Client: The binder covers a patch of strands and adjoining loops, where hydrophobic side chains lie beside arginines. The target is the PTS system maltose-specific EIICB component from Actinomycetaceae.

Target sequence: METASLLLQSLGGTSNIQDIEPCMLRIRIEVKSPEKVDDTGLRLPEVLAVVRSGHVIQLVLGAGAGKIALQMLHLCLPHGVSAGTQRSVSHALL

Starting minibinder: LYEVIEYYKRELRRKGLSRKQIRRAVFLALHEAYEIASALRRYFEELNGGPLTEEQRREIYLEAEDTIESFLRRVLNEGFTAEKAAEFDRNFQ

Structure prediction before any mutation:
């Protein structure tokens, strides 16, 4: 969870995220403003490589990439679209 | 891999990109794929404490191919702009 949060911060915050896609052992992120991306901040111990091209940043993470991508997506959703959805789903399943 | 590159080279040519622009686009795609493949090789070798397995080599190949295709598809859709040329210069400074 801290890794996902730190990555989003370094990517310019959740407002700068256009798309997050888990890609096998990588995460492919599309940002709105590439100039807001802090390359140094992306180089966490878990991040094996950072590859940038235009608005696209790829983070190579290995086996944990999918989990971190889902955590990043989760952090983006509560700030924009899914207020209350997690709570409703939890109670409905019980 | 060769088939993916050749397909996109033809499509880029059809879109009107010059031979120079196509060569630069392919070079950038291969460079990105190489960086990803190198990182995954190190990851797997550390995980194994030894050489790559056949499955791991195939995984790296698929990761590299996906990267190349994604890059070239984006060039096809968006074109090879001055912004991408400037990004190339920054990435290789």
């Amino acid at each position: 969870m801290e890794t996902a949060s730190l990555l989003l911060q370094s990517l310019g915050g959740t407002s700068n995220i256009q798309d997050i896609e888990p890609c096998m052992l990588r995460i492919r992120i599309e940002v709105k403003s590439p100039e807001k991306v802090d390359d140094t901040g992306l180089r966490l111990p878990e991040v094996l490589a950072v590859v940038r091209s235009g608005h696209v940043i790829q983070l190579v993470l290995g086996a944990g990439a999918g989990k971190i991508a889902l955590q990043m997506l989760h952090l983006c959703l509560p700030h924009g679209v899914s207020a209350g959805t997690q709570r409703s789903v939890s109670h409905a399943l019980l | 891999l060769y088939e993916v590159i050749e397909y996109y080279k033809r499509e880029l040519r059809r879109k009107g990109l010059s031979r120079k622009q196509i060569r630069r686009a392919v070079f950038l795609a291969l460079h990105e794929a190489y960086e990803i493949a190198s990182a995954l090789r190190r990851y797997f070798e550390e995980l194994n404490g030894g050489p790559l397995t056949e499955e791991q080599r195939r995984e790296i190949y698929l990761e590299a191919e996906d990267t190349i295709e994604s890059f070239l598809r984006r060039v096809l859709n968006e074109g090879f702009t001055a912004e991408k040329a400037a990004e190339f210069d920054r990435n290789f400074q």

How do they fit together?

Consultant: Mainly through binder helices 2 and 3, with helix 4 at the edge. Every structure and binding outcome here is computed, with nothing measured.

Client: What does Ser70His do in binder helix 3?

Consultant: The modelled interaction gets stronger, and this variant becomes the current lead. Serine only grazes target Arg28, whereas histidine hydrogen-bonds to it and rests against both it and target Val56. The ring probably spans a gap that serine leaves open.

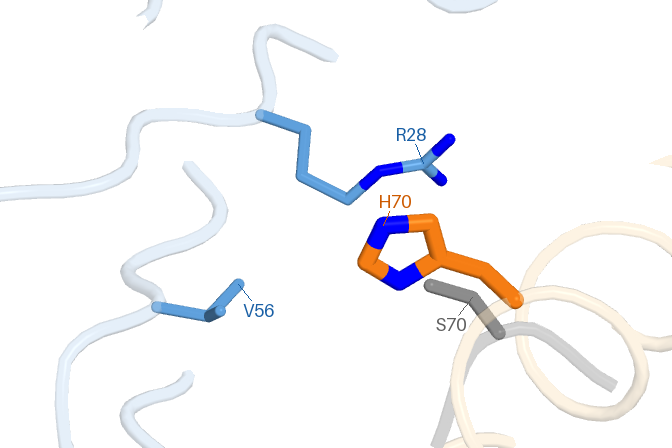
Ser70His beside target Arg28 and Val56, with the old side chain gray, the new one orange and target residues blue. Throughout, dashed lines are the polar contacts of just the one model drawn; the text goes by what most predictions agree on, which may be fewer bonds.

Client: And Tyr43Ile in helix 2 with Arg74Tyr in helix 3?

Consultant: That pair ranks far worse. In the current lead, Tyr43 lies against target Leu48 and Gly62, and Arg74 against target Val56. The variant cannot be placed reliably, so its contacts are unknown, and neither substitution can be blamed alone.

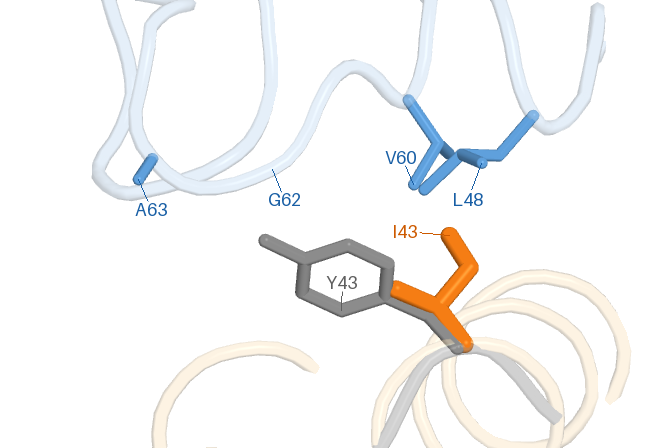
Tyr43Ile, with the variant laid onto the earlier pose, near target Leu48, Val60, Gly62 and Ala63.

Client: What about Glu32Gln in helix 2?

Consultant: It ranks far better and is carried forward in the current lead. Both side chains touch target Val51, and glutamine actually loses a hydrogen bond to target Gln58. The contacts don't explain the gain, but a neutral group may be easier to bury beside valine than a charged one.

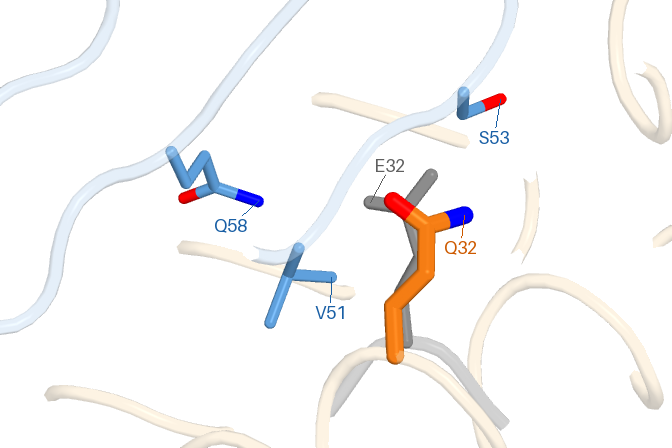
Glu32Gln with target Val51, Ser53 and Gln58.

Client: How does Thr67Ala in helix 3 fare?

Consultant: The modelled interaction weakens. Threonine hydrogen-bonds to target Arg26, while alanine has no hydroxyl and only brushes target Arg26 and Gln58. The missing bond is the likely cost.

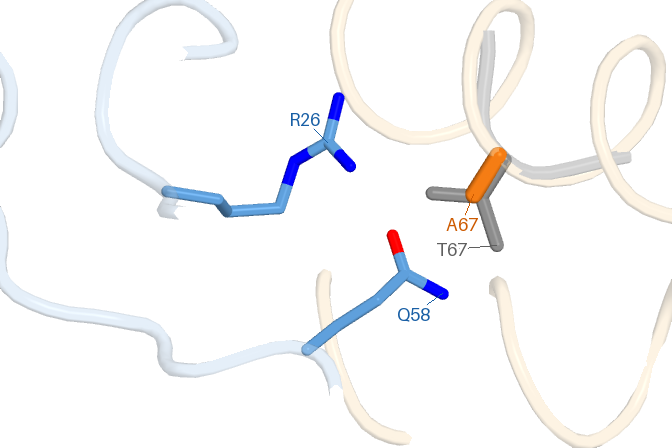
Thr67Ala with target Arg26 and Gln58.

Client: Suppose Glu63Phe in helix 3 comes with Asn91Asp in helix 4?

Consultant: The variant ranks far worse. Glu63 forms a salt bridge with target Arg26 and a hydrogen bond to the backbone of target Leu25. Phenylalanine touches both but makes neither bond. Asp91 stays against target Arg52 and adds a bond to the target's Gly54 backbone, while the binder shifts and its Thr67 lets go of Arg26. Losing the glutamate plausibly matters, though the two effects aren't separated.

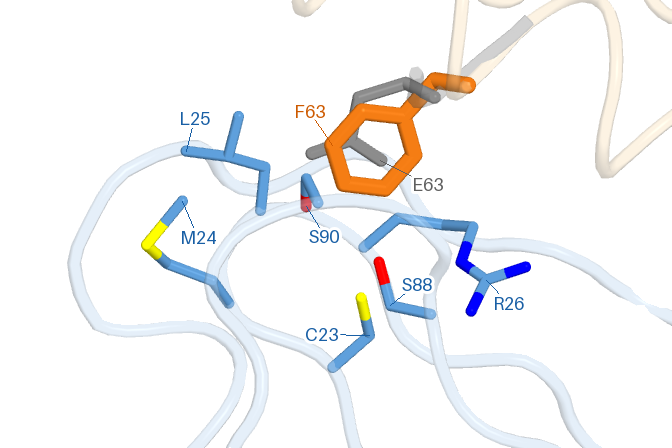
Glu63Phe with target residues including Cys23, Met24, Leu25 and Arg26.

Client: What happens with Tyr43Phe plus His70Ser?

Consultant: The modelled interaction gets much weaker. Phenylalanine still meets target Leu48 but loses target Gly62 and the hydrogen bond to the target's Ala63 backbone. Serine bonds to target Arg28 but lacks histidine's broader contact with it and target Val56. Both losses may contribute.

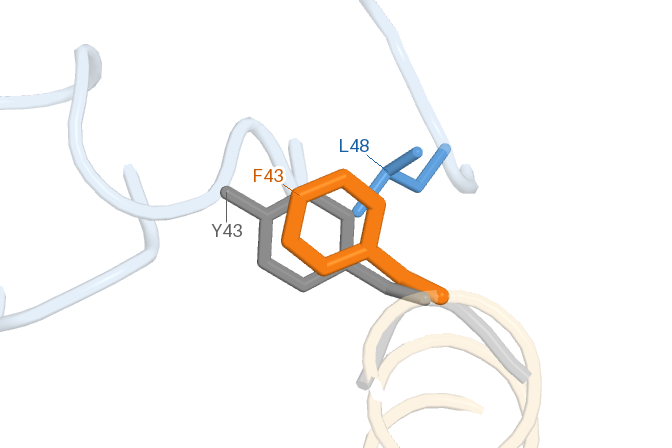
Tyr43Phe beside target Leu48, with the old binder laid onto the new pose.

Client: And Glu87Arg with Arg90Met, both in helix 4?

Consultant: Together they rank worse. Position 87 trades a backbone hydrogen bond with target Gly54 for one with target His55, and gains a salt bridge to target Glu30. Position 90 loses its faint contact with target Ser53 and Gly54. Binder His70 and Arg74 both leave target Val56, which may outweigh the new salt bridge.

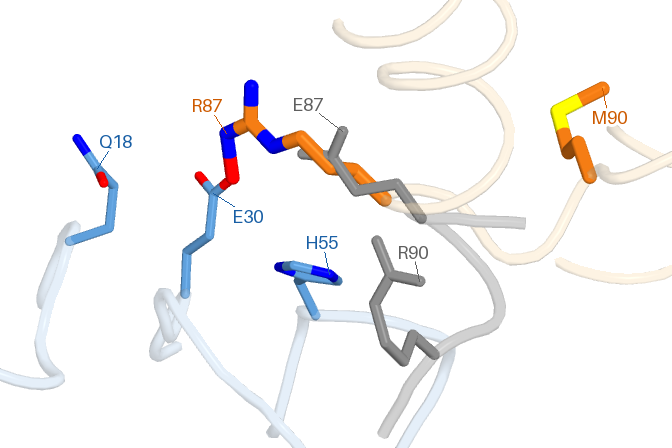
Glu87Arg and Arg90Met with target Gln18, Glu30 and His55, the old binder laid onto the new pose.

Client: What does Ile36Asp do in helix 2?

Consultant: It ranks far worse. Isoleucine sits against target Arg26 and Val60, and with aspartate no dependable arrangement emerges. Despite the nearby arginine, this spot seems to need hydrophobic bulk, perhaps because stripping water from a carboxylate is costly.

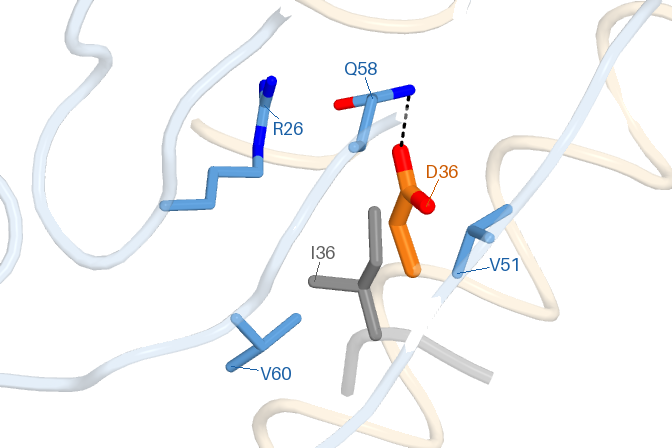
Ile36Asp with target Arg26, Val51, Gln58 and Val60.

Client: How about Ala39Trp, a turn along that helix?

Consultant: The modelled interaction gets weaker. Alanine touches target Leu48, and tryptophan reaches target Ala49 as well. However, binder Ile36 loses target Val60, and binder Asp66 loses target Met24, suggesting that the large ring disturbs the fit elsewhere.

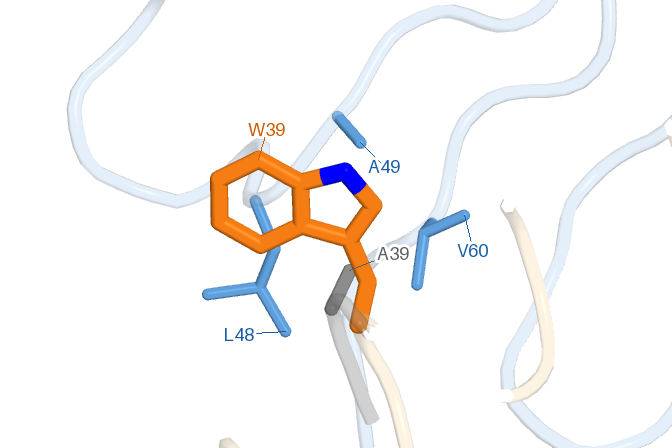
Ala39Trp with target Leu48, Ala49 and Val60.

Client: What comes of Ile36Leu together with Phe88Leu in helix 4?

Consultant: A far worse ranking. Leu36 keeps the contact with target Arg26 but not target Val60. Position 88 loses its backbone hydrogen bond to target Ser53 and has no lasting contact left. Isoleucine's branching may suit the site better, but this pair cannot establish that.

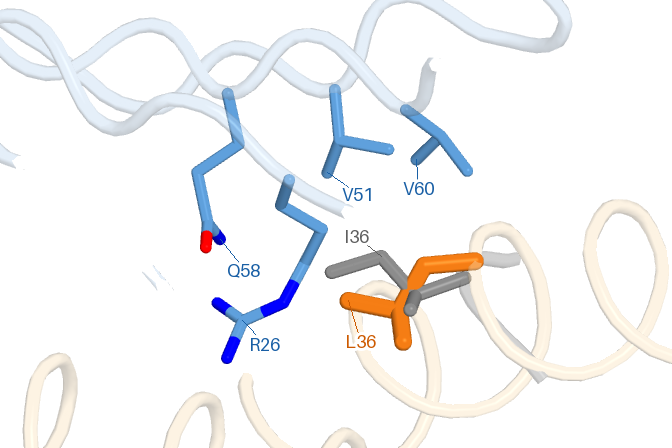
Ile36Leu with target Arg26, Val51, Gln58 and Val60.

Client: And Thr67Asp?

Consultant: The modelled interaction becomes much weaker. Aspartate hydrogen-bonds to target Gln58 instead of target Arg26, and binder His70 loses its bond to target Arg28. Taken with the alanine variant, this suggests that threonine's bond to Arg26 matters and that a nearby negative charge cannot replace it.

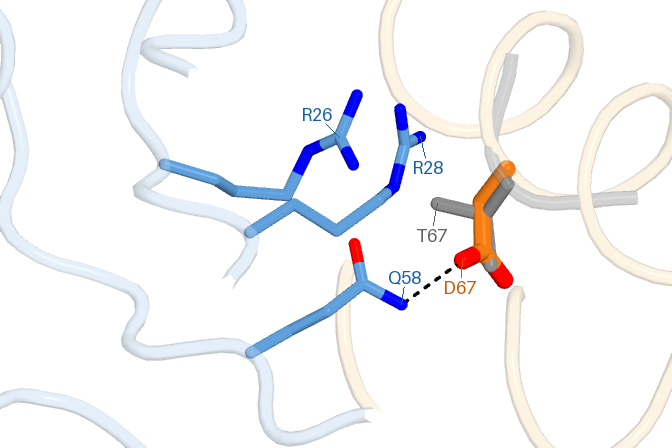
Thr67Asp with target Arg26, Arg28 and Gln58.

Client: Where does Leu40Ala in helix 2 rank?

Consultant: About level with the current lead, which keeps its leucine. Leucine nestles against target Leu25 and Val60, while alanine only skims Leu25. Binder Ala39 picks up Val60, and binder Ile36 gains target Val51 and Gln58, so the neighbours may compensate.

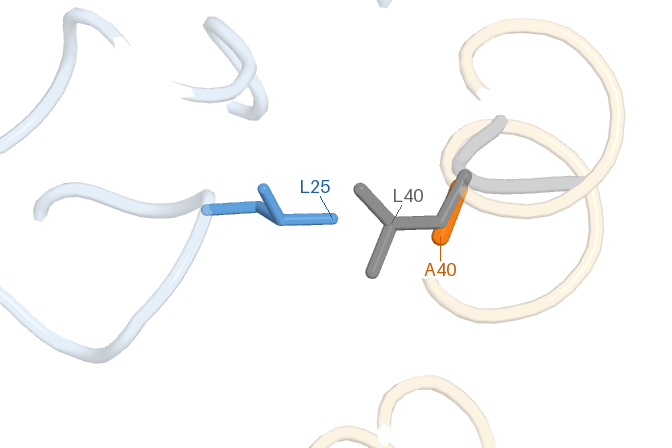
Leu40Ala beside target Leu25, with the old binder laid onto the new pose.

Client: What about Gln32Tyr?

Consultant: The modelled interaction is essentially unchanged, so glutamine stays. Tyrosine keeps the contact with target Val51 and adds target Ser53. Two quite different neutral residues ranking alike supports the idea that glutamate's charge is the drawback here.

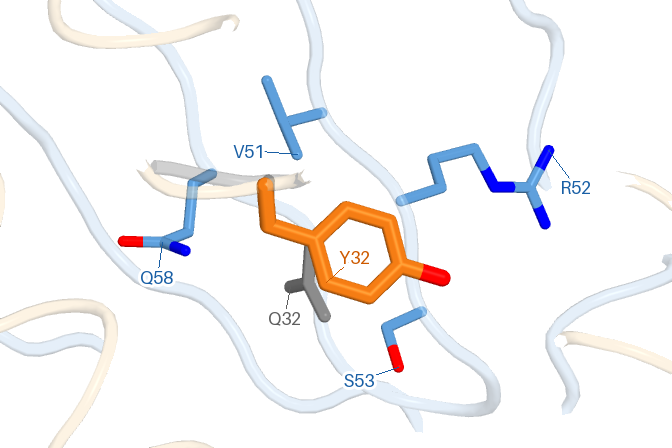
Gln32Tyr with target Val51, Arg52, Ser53 and Gln58.

Client: How do Leu40Phe and Glu87His do together?

Consultant: They rank far worse. Phenylalanine retains target Leu25 and Val60 and adds target Arg26, while His87 touches target Ser53 in place of the backbone bond to target Gly54. Binder Ile36 loses Val60, binder Glu59 loses Leu25, and binder Glu63 loses its bond to the Leu25 backbone. Crowding at position 40 is plausible, though histidine may contribute.

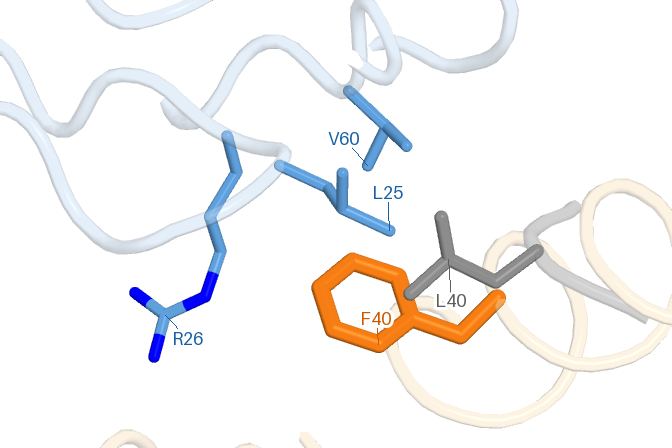
Leu40Phe with target Leu25, Arg26 and Val60.

Client: And Glu63Tyr on its own?

Consultant: It greatly weakens the modelled interaction. Tyrosine lies against target Cys23, Leu25 and Arg26 and bonds to the target backbone at Met24 and Leu25, but the salt bridge to Arg26 is gone. Binder Ile36 and Thr67 also lose Arg26, as in the phenylalanine variant. An aromatic ring apparently cannot stand in for this charge pair.

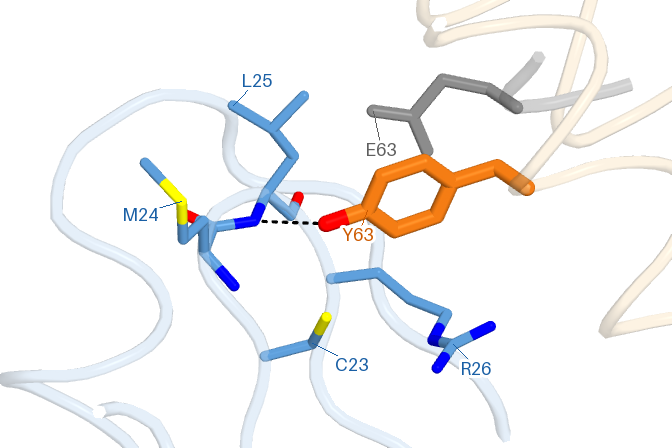
Glu63Tyr with target Cys23, Met24, Leu25 and Arg26.

Client: What of Leu1Met at the binder's N-terminus with Phe92Arg in helix 4?

Consultant: This variant ranks better, and both substitutions enter the current lead. Position 1 has no persistent target contact either way, and arginine gives up phenylalanine's slight touch on target Arg52. Elsewhere, binder Gln32 gains a hydrogen bond to target Ser53, and binder Ile36 meets target Val51. The benefit may be indirect, and neither substitution can be credited alone.

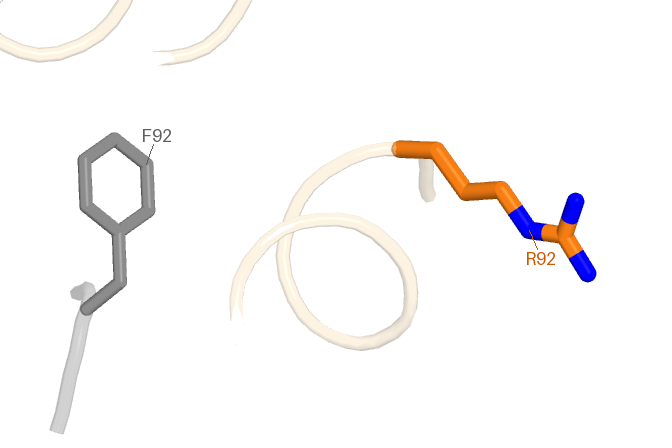
Phe92Arg, with the old binder laid onto the new pose and no target residue near enough to draw.

Client: What does Glu69Asp do in helix 3?

Consultant: The ranking stays about the same, and the current lead keeps glutamate. Neither acid consistently touches the target, which probably explains the tolerance. Binder Gln32 loses its bond to target Ser53 at no evident cost.

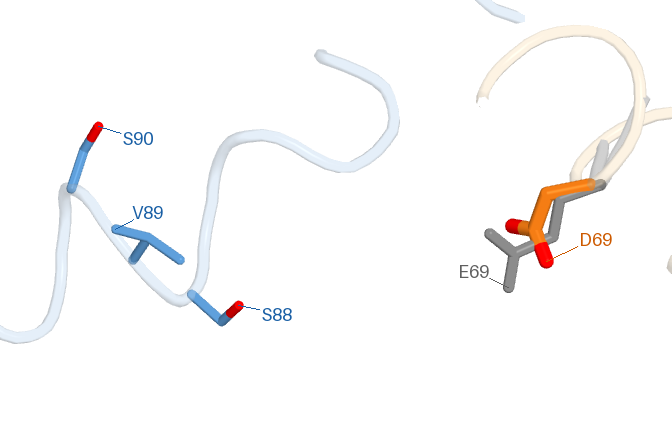
Glu69Asp with target Ser88, Val89 and Ser90.

Client: Which design ranks best overall?

Consultant: The one carrying Leu1Met, Glu32Gln, Ser70His and Phe92Arg. It ranks far better than the start, and its interface is predicted with confidence.

Its sequence: MYEVIEYYKRELRRKGLSRKQIRRAVFLALHQAYEIASALRRYFEELNGGPLTEEQRREIYLEAEDTIEHFLRRVLNEGFTAEKAAEFDRNRQ

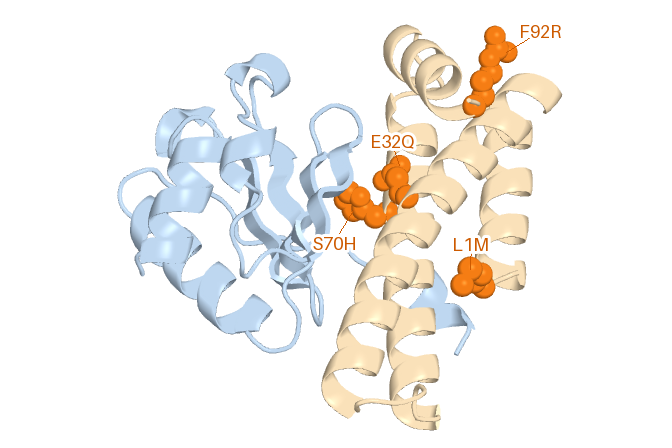
The final complex, with the target pale blue, the binder pale orange and side chains that differ from the start as orange spheres.

Client: So what does this target want from a binder?

Consultant: On helix 3, the predictions favor well-placed polar partners for target Arg26 and Arg28: glutamate at 63, threonine at 67 and histidine at 70. Binder Asp66 pairs with both arginines, though no variant tests it.

On helix 2, they favor a neutral residue at 32 beside target Val51, isoleucine at 36 and a small side chain at 39, while 40 accepts leucine or alanine. Tyrosine at 43 also looks useful, reaching target Leu48 and the Ala63 backbone, although that evidence comes from paired substitutions.

They argue against negative charge at 32, 36 or 67, aromatic rings at 63, and extra bulk at 39 and possibly 40. Above all, they favor preserving the network around the target's two arginines over adding contacts that disturb it.